A proline in an exposed loop, flanked by a leucine and a phenylalanine, is the landmark of this site on mitochondrial 2-methoxy-6-polyprenyl-1,4-benzoquinol methylase. Beside it lie strands bearing hydrophobic side chains and a helical stretch rich in positive charge.

Target sequence: MFDYVNEVKKTRDRYNRLALLYDLDDVLWLGSKQYSRKKLIKETNLPDSGLVLDLTTGTGRNAGLLARWVKNGAVIGIDISRNVLKVNRFRNDRYKNLQRVQGMVQQLPFTDETFDAVFCTCGMDTIDRPEIAFSEAVRVVKKNGTISLLHLKSDKGPLDVCNFLSRFYAWVWRAEGADLLPHVQQHKVEIPVYKNLHIAEAIIARKTG

Starting minibinder, 65 residues: GQYRVGDVYIAENDNEDEPIAFVTFRGMLFIIKGVSAEEVAERVKSMNPDEIEEYLERLAEESKR

Folding the sequences together gives this model.
């Protein structure tokens, strides 16, 4: 049996060691991550209500946007690192509809078909076994609910200069880029939105069954 | 911690000073304050599903104060 619990512990330990550098990464990107997150939320076409799960919520950049968007609903953010969740709580204390859970995204502590939508922004490329995390997202999302992803892409094309920057990020964070499209297609989902941005991939999937 | 009792999933928030239990059952989420996740896990072990739902609804309603 594959021991994904040990791999999850490795991911938790990496984030705990690097939590102080997480906000520096946002500064180096000149805010482009937040712009892309806002676009993803808009394209998901969420109503302003419902229950939303934010995977690998981190310091809460996406969770805060979600909490503002679903002002008549609620957001649960989940992350393995207690240190980043403390920053998340401090940053987002003003949002009464946002709560945080420490947990593994490969083994979500929620029953089937609980959430109207699941988001994972800038997280699937930083965890071990992101295909398992996606399967858990499919499990906990309601029928006709959406799973919206944005992450660095593992693109091995020789002509992609931005792939060097992705490898530099992988070295700093000890993370590999992700290519989730093949795994997403193995589930009973529609994919109304797919964007290959070379260094990044955006997917909006809708659960059909 | 995290607990699972049959189809009841129980997680805790990240703040030990202000503990909140997140309980999911039958596709519903219950946000519970004032009762530990461990106590919820122990109490639901002796209940049938309708009793569990009623119990969780009551606790969640009490937590809105």
């Amino acid at each position: 049996m594959f021991d994904y619990v040990n791999e999850v512990k490795k991911t938790r330990d990496r984030y705990n060691r690097l939590a102080l550098l997480y906000d520096l990464d946002d500064v180096l990107w000149l805010g482009s991550k937040q712009y892309s997150r806002k676009k993803l939320i808009k394209e998901t076409n969420l109503p302003d209500s419902g229950l939303v799960l934010d995977l690998t919520t981190g310091t809460g950049r996406n969770a805060g946007l979600l909490a503002r968007w679903v002002k008549n609903g609620a957001v649960i953010g989940i992350d393995i690192s207690r240190n980043v969740l403390k920053v998340n709580r401090f940053r987002n204390d003003r949002y009464k509809n946002l709560q945080r859970v420490q947990g593994m995204v490969q083994q979500l502590p929620f029953t089937d078909e609980t959430f109207d939508a699941v988001f994972c922004t800038c997280g699937m490329d930083t965890i071990d076994r992101p295909e398992i995390a996606f399967s858990e997202a499919v499990r906990v999302v309601k029928k006709n609910g959406t799973i919206s992803l944005l992450h660095l892409k593992s693109d091995k094309g020789p002509l992609d200069v931005c792939n060097f920057l992705s490898r530099f990020y992988a070295w700093v964070w000890r993370a590999e880029g992700a290519d989730l499209l093949p795994h997403v297609q193995q589930h009973k989902v529609e994919i109304p939105v797919y964007k290959n941005l070379h260094i990044a991939e955006a997917i909006i999937a809708r659960k059909t069954g | 911690g995290q607990y699972r009792v049959g189809d009841v999933y129980i997680a805790e928030n990240d703040n030990e000073d202000e503990p909140i239990a997140f309980v999911t059952f039958r596709g519903m989420l219950f946000i519970i304050k004032g009762v530990s996740a461990e106590e919820v896990a122990e109490r639901v072990k002796s209940m049938n599903p309708d009793e569990i739902e009623e119990y969780l609804e009551r606790l969640a309603e009490e937590s809105k104060r």

All structures and outcomes here are computed predictions, plausible but untested by experiment. Each variant is compared with the template, meaning the best design so far, and mutations are always in the binder.

## Variant 1: p.Asp14Tyr

Loop residue Asp14 rests against target Leu85 and forms a salt bridge with Arg89. Tyrosine here is predicted to diminish binding, and the complex cannot be modelled reliably. Lost charge may contribute, but the large ring could simply fit poorly beside the helix.

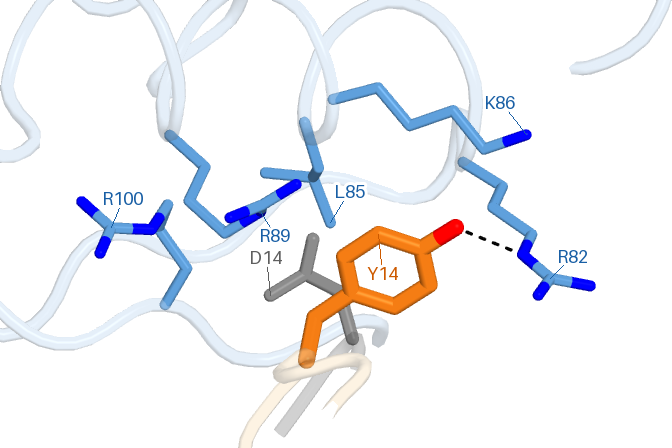
Close-up of p.Asp14Tyr, with the old side chain gray, the new one orange and target residues, including Leu85 and Arg89, blue. Here and below, any dashes link polar atoms that lie close in one sampled model; the text counts only contacts that most of the models share.

## Variant 2: p.Glu12Gln

Glu12, on strand 2, only grazes target Arg100, Val101 and Gln102. Removing its charge diminishes predicted binding. No dependable pose emerges, so contacts offer no explanation, though longer-range attraction to the target's arginines is a possibility.

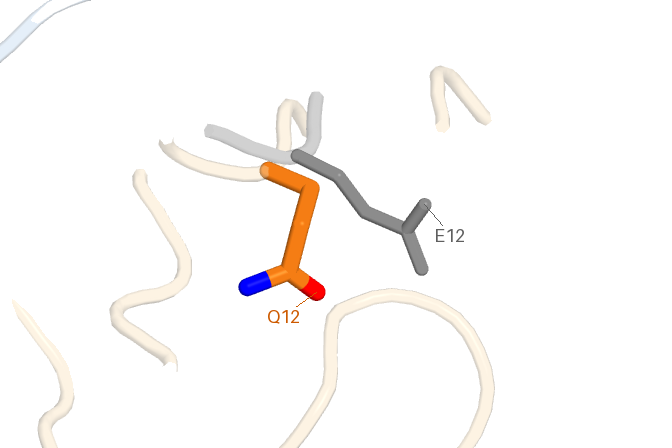
Close-up of p.Glu12Gln, with no target residue near enough to draw.

## Variant 3: p.Phe22Val

On strand 3, Phe22 lies against target Ile76, Gln99 and Val101. Valine is predicted to boost binding greatly, and this variant becomes the template. Val22 retains Ile76 and Val101, while binder Ile20 and Ile31 now reach target Gln99. The ring probably held the two surfaces apart, and a smaller side chain lets its neighbours settle in.

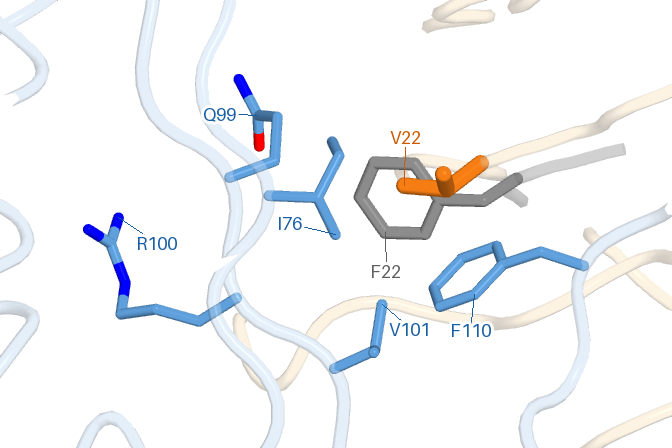
The p.Phe22Val site with target Ile76, Gln99 and Val101.

## Variant 4: p.Leu29Val

Leu29 extends from strand 4 to target Leu51 and Ile76. Shortening it is expected to diminish binding sharply. Val29 keeps Leu51 but loses Ile76, and a new contact between binder Asn15 and target Arg89 does not compensate. Both side chains are hydrophobic, so reach is the likely issue.

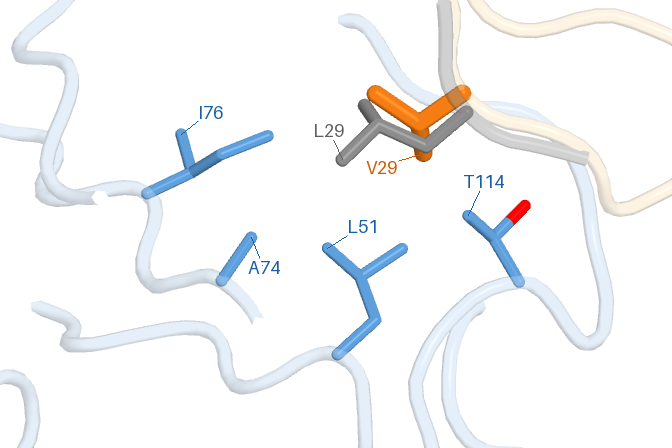
The p.Leu29Val site facing target Leu51, Ala74 and Ile76.

## Variant 5: p.Thr24Ile

Thr24, on strand 3, contacts target Phe110 and Thr111 and hydrogen-bonds to the Thr111 backbone. With isoleucine, predicted binding is greatly diminished, and the binder has no convincing placement. Isoleucine keeps the branching but adds bulk and lacks the hydroxyl, which probably leaves that backbone group without a partner.

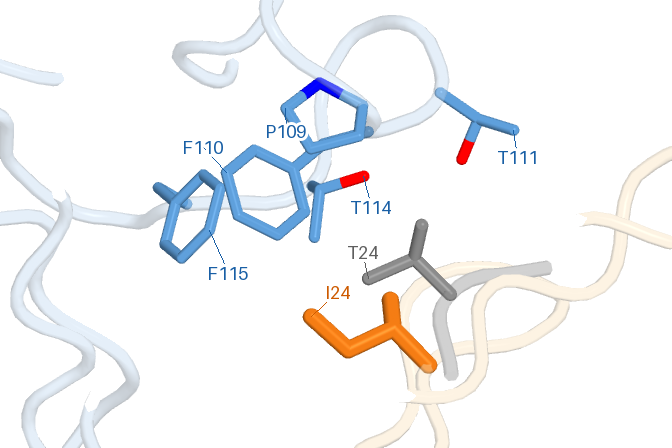
Target Phe110, Thr111 and Thr114 around p.Thr24Ile.

## Variant 6: p.Ala11Val

In the template, Ala11 on strand 2 touches target Val101 and Pro109. The mutation is predicted to boost binding and is carried forward. Val11 has the same partners and presumably fills the space between them better. Elsewhere, binder Asp14 gains contact with target Arg100 and binder Asn15 with Arg89. Binder Leu29 trades target Leu51 for Phe115, and binder Ile31 slips off Gln99.

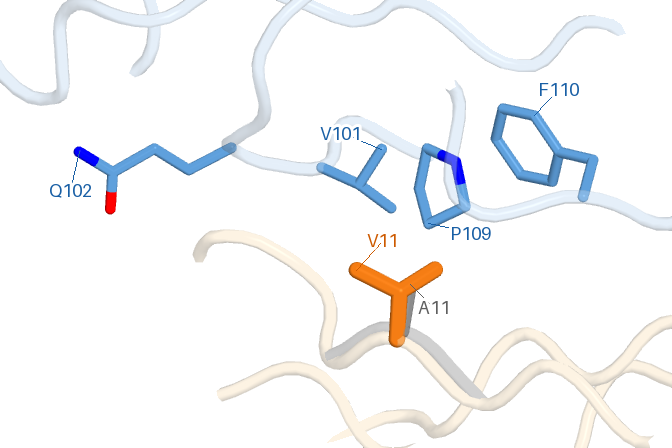
Close-up of p.Ala11Val beside target Val101 and Pro109.

## Variant 7: p.Tyr9Arg and p.Thr24Gly

Tyr9, on strand 2, covers target Pro109, Phe110 and Thr111, while binder Thr24 bonds to the same loop's backbone. Together the mutations are predicted to diminish binding severely, leaving no trustworthy pose. Neither is isolated, although losing the threonine hydroxyl would fit the result of p.Thr24Ile.

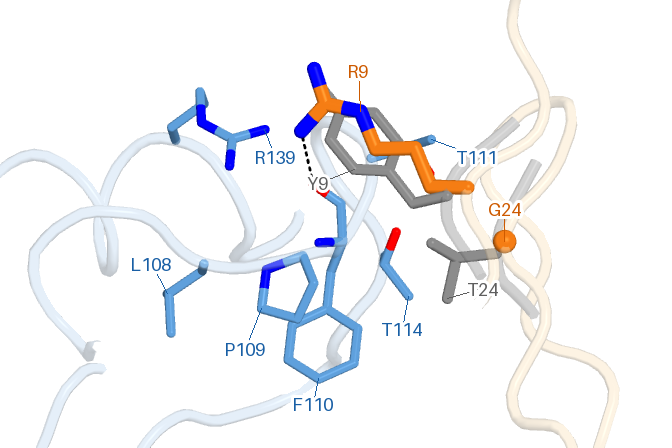
Mutations p.Tyr9Arg and p.Thr24Gly with target Pro109, Phe110, Thr111 and Arg139.

## Variant 8: p.Gly27Asn and p.Ile31Ser

Loop residue Gly27 skims target Thr111 through Thr114, and Ile31 on strand 4 lightly brushes target Ile76 and Gln99. This pair strongly diminishes modelled binding. Asn27 meets target Glu113, Ser31 hydrogen-bonds to target Gln99, and binder Asp14 swaps its salt bridges with Arg89 and Arg100 for one with Arg82. Lost hydrophobic bulk at position 31 may outweigh the new bond, but the two effects are not separated.

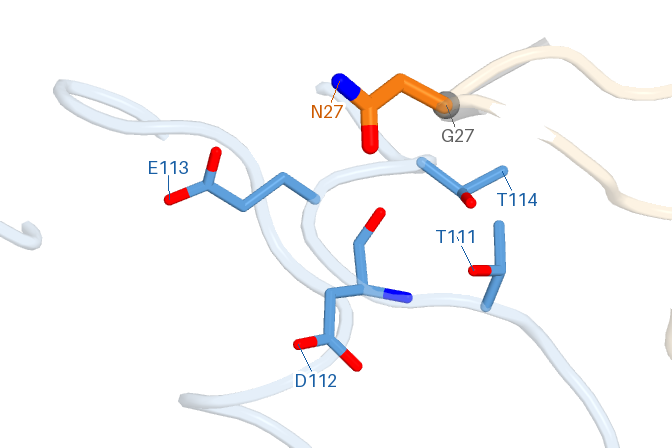
The p.Gly27Asn site near target Asp112, Glu113 and Thr114.

## Variant 9: p.Gln2Thr and p.Glu16Gln

Gln2, on strand 1, hydrogen-bonds to the backbone of target Gln102 and leans on Pro109. Binder Glu16, in a loop, pairs with target Arg82. Changing both is expected to diminish binding substantially. Neither replacement makes more than glancing contact, and the binder's loop rearranges its salt bridges. Threonine's shorter reach and the missing charge could each be responsible.

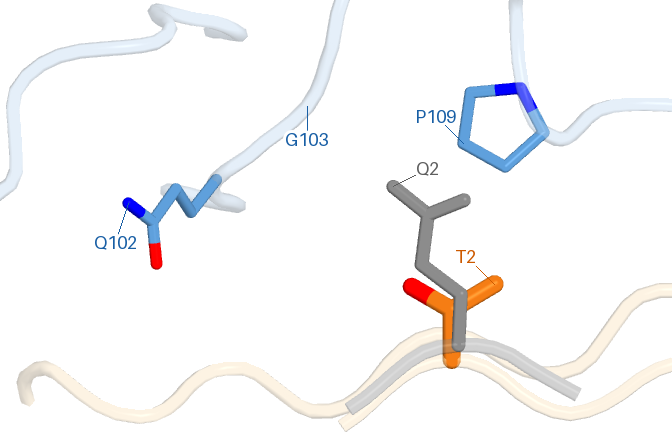
Target Gln102, Gly103 and Pro109 beside p.Gln2Thr.

## Variant 10: p.Tyr9Val and p.Val22Thr

Binder Tyr9 spans target Pro109 to Thr111, and Val22 sits on target Ile76 and Val101. Predicted binding is essentially unchanged, so the template stays. Val9 keeps Pro109 and Thr111, Thr22 makes only faint contact, and binder Gln2 loses its hydrogen bond. New salt bridges from binder Glu16 to target Lys86 and Arg89 may offset the losses.

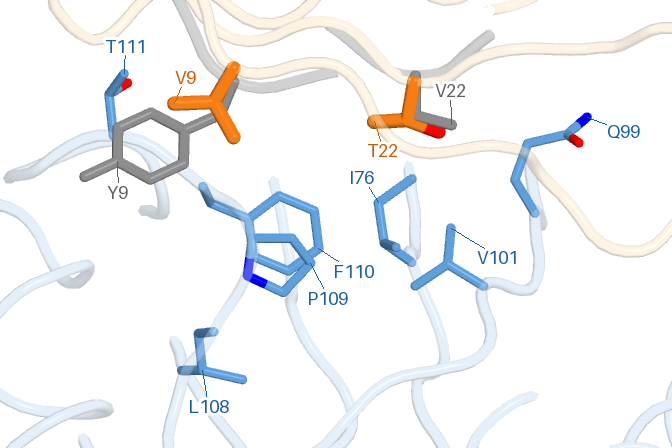
Mutations p.Tyr9Val and p.Val22Thr with target Ile76, Val101, Pro109 and Thr111.

## Variant 11: p.Gly27Lys

Gly27 lies at the fringe of the target loop carrying Asp112 and Glu113. Lysine leaves expected binding about level and is not kept. It does contact Glu113 and form a salt bridge, but ion pairs at an edge often earn little because water competes for them. This tolerance makes p.Ile31Ser the likelier culprit in variant 8.

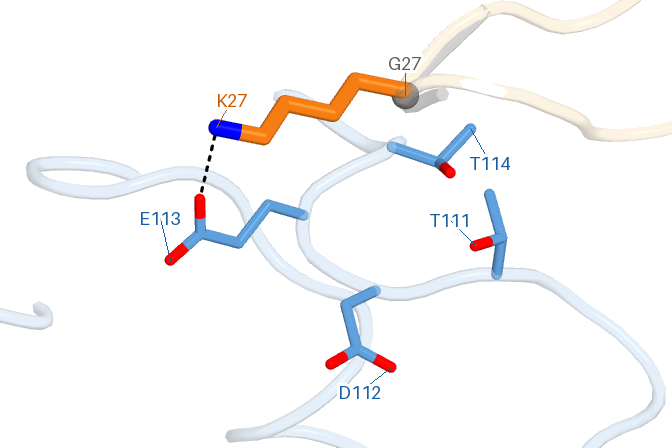
Close-up of p.Gly27Lys with target Asp112 and Glu113.

## Variant 12: p.Asn13Tyr

Loop residue Asn13 scarcely meets target Gln99, Arg100 and Val101. The substitution is predicted to diminish binding heavily. Without a reliable complex the cause is uncertain, but there may be too little room for a ring along this target strand.

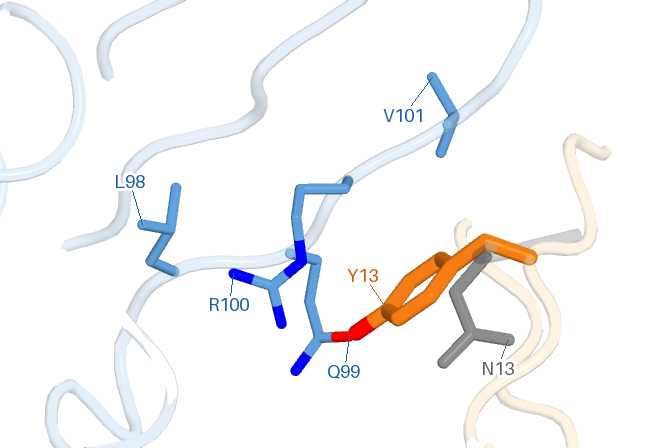
The p.Asn13Tyr variant laid onto the template's pose, near target Gln99, Arg100 and Val101.

## Variant 13: p.Arg26Asn

Arg26, in a binder loop, makes marginal contact with target Thr111. Asparagine diminishes computed binding. Its own contact is just as marginal, so nothing local explains the result. Farther away, binder Asp14 leaves target Leu85 and Arg89 for Arg82.

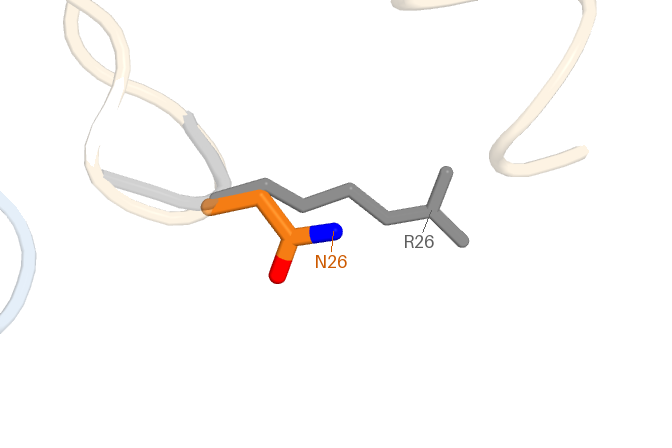
The p.Arg26Asn site, with no target residue close enough to show.

## Variant 14: p.Val11Asn

Val11 nestles against target Val101 and Pro109. The prediction for asparagine is no appreciable change in binding, and valine stays. Asn11 keeps both partners and adds a hydrogen bond to the Pro109 backbone. The position seems to reward something a little larger than alanine, accepting polarity when it finds a partner.

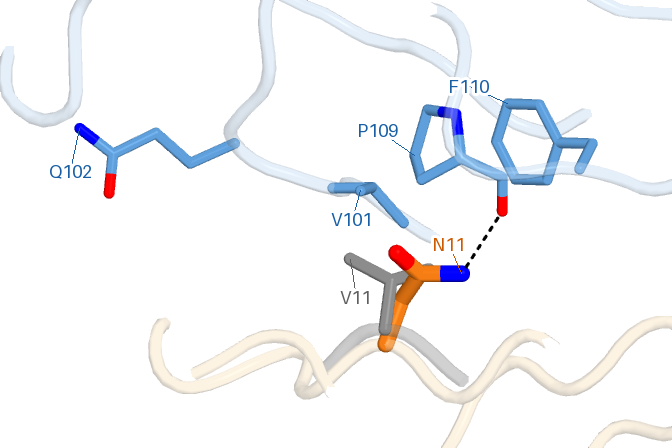
Target Val101, Gln102 and Pro109 around p.Val11Asn.

## Variant 15: p.Ile31His

Binder Ile31 sits just within reach of target Ile76 and Gln99. Histidine is predicted to diminish binding drastically, and no credible pose results. Taken with the serine variant, this suggests a need for an aliphatic side chain, perhaps to support the binder's own sheet, since isoleucine favors strands.

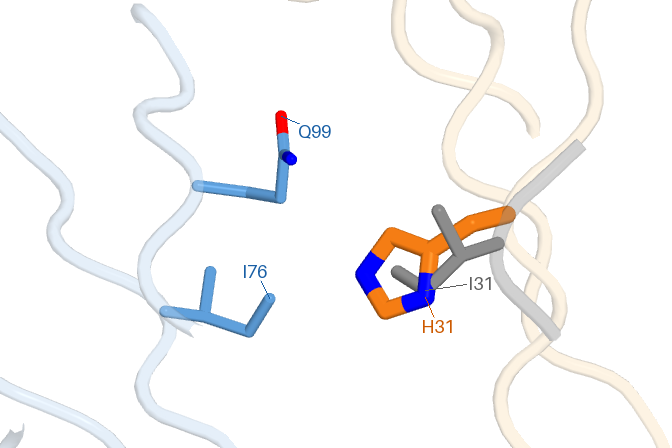
Close-up of p.Ile31His with target Ile76 and Gln99.

## Variant 16: p.Gln2Ile

Gln2 touches target Pro109 and bonds to the Gln102 backbone. Modelled binding diminishes with isoleucine. Ile2 still meets Pro109 but cannot make the hydrogen bond, and binder Asp14 shifts from target Arg89 to Arg82. The missing bond is a plausible cause, although variant 10 loses it without a net cost.

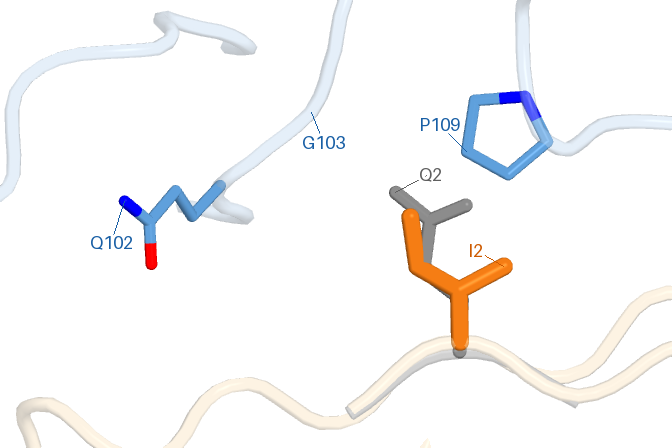
The p.Gln2Ile site beside target Gln102, Gly103 and Pro109.

## Variant 17: p.Asn13Ala and p.Asp14Ile

Asn13 hardly engages target Gln99 through Val101. Its neighbour Asp14 contacts target Leu85 and Arg100, forms salt bridges with Arg89 and Arg100, and hydrogen-bonds to both through its backbone. The double mutation is predicted to boost binding and becomes the template.

Ala13 remains peripheral. Ile14 lies against target Arg82, Leu85 and Arg100 and preserves the backbone-to-backbone bond with Arg100, while binder Asp17 takes over the Arg89 salt bridge. Binder Leu29 and Ile31 regain target Leu51 and Gln99, respectively. Arginine has a hydrocarbon stem, so this charged patch may suit a compact hydrophobic residue better than the tyrosine of variant 1. Still, neither mutation can be credited alone.

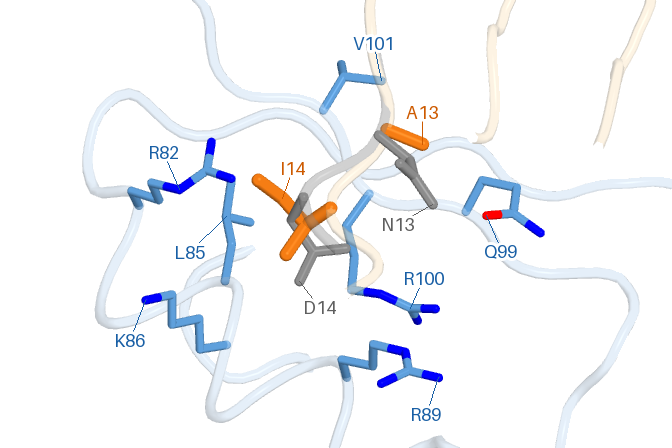
Mutations p.Asp14Ile and p.Asn13Ala with target Arg82, Leu85, Arg89 and Arg100.

## The best design and what the target wants

Variant 17 is the best overall, carrying p.Ala11Val, p.Asn13Ala, p.Asp14Ile and p.Phe22Val. Its predicted binding is far better than the starting design's, and its interface is modelled with confidence.

Final sequence: GQYRVGDVYIVEAINEDEPIAVVTFRGMLFIIKGVSAEEVAERVKSMNPDEIEEYLERLAEESKR

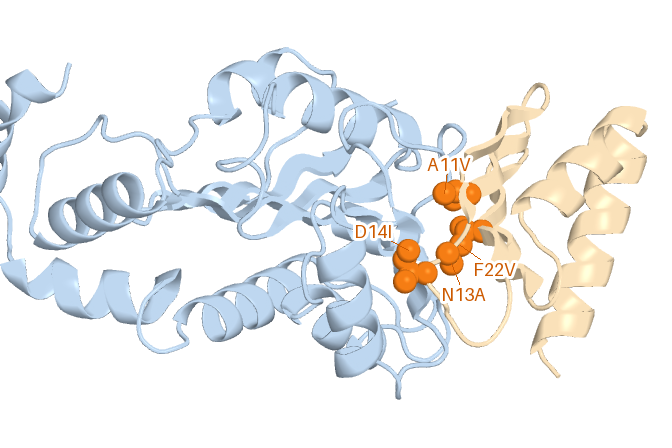
The whole final complex, with the target pale blue, the binder pale orange and side chains that differ from the start as orange spheres.

The predictions favor a binder sheet with hydrophobic side chains sized to the surface formed by target Leu51, Ile76, Val101 and Pro109. That means a compact residue such as valine at binder position 22, leucine's reach at 29, isoleucine at 31, and valine or asparagine at 11. Tyr9 covers the target's proline loop, though valine is tolerated there alongside p.Val22Thr.

Around this core, they favor binder Thr24 and, less strictly, Gln2 as hydrogen-bond partners for the target backbone. Near the basic helix, the preferred binder loop combines Ala13 with Ile14 and keeps acidic residues nearby at 12, 16 and 17.

The choices to avoid are rings at binder positions 13, 14, 22 and 31, a shorter side chain at 29, and loss of the hydroxyl at 24. Light contact does not make a position free to change, as Glu12, Arg26 and Ile31 show, and an extra salt bridge from position 27 brings no predicted gain.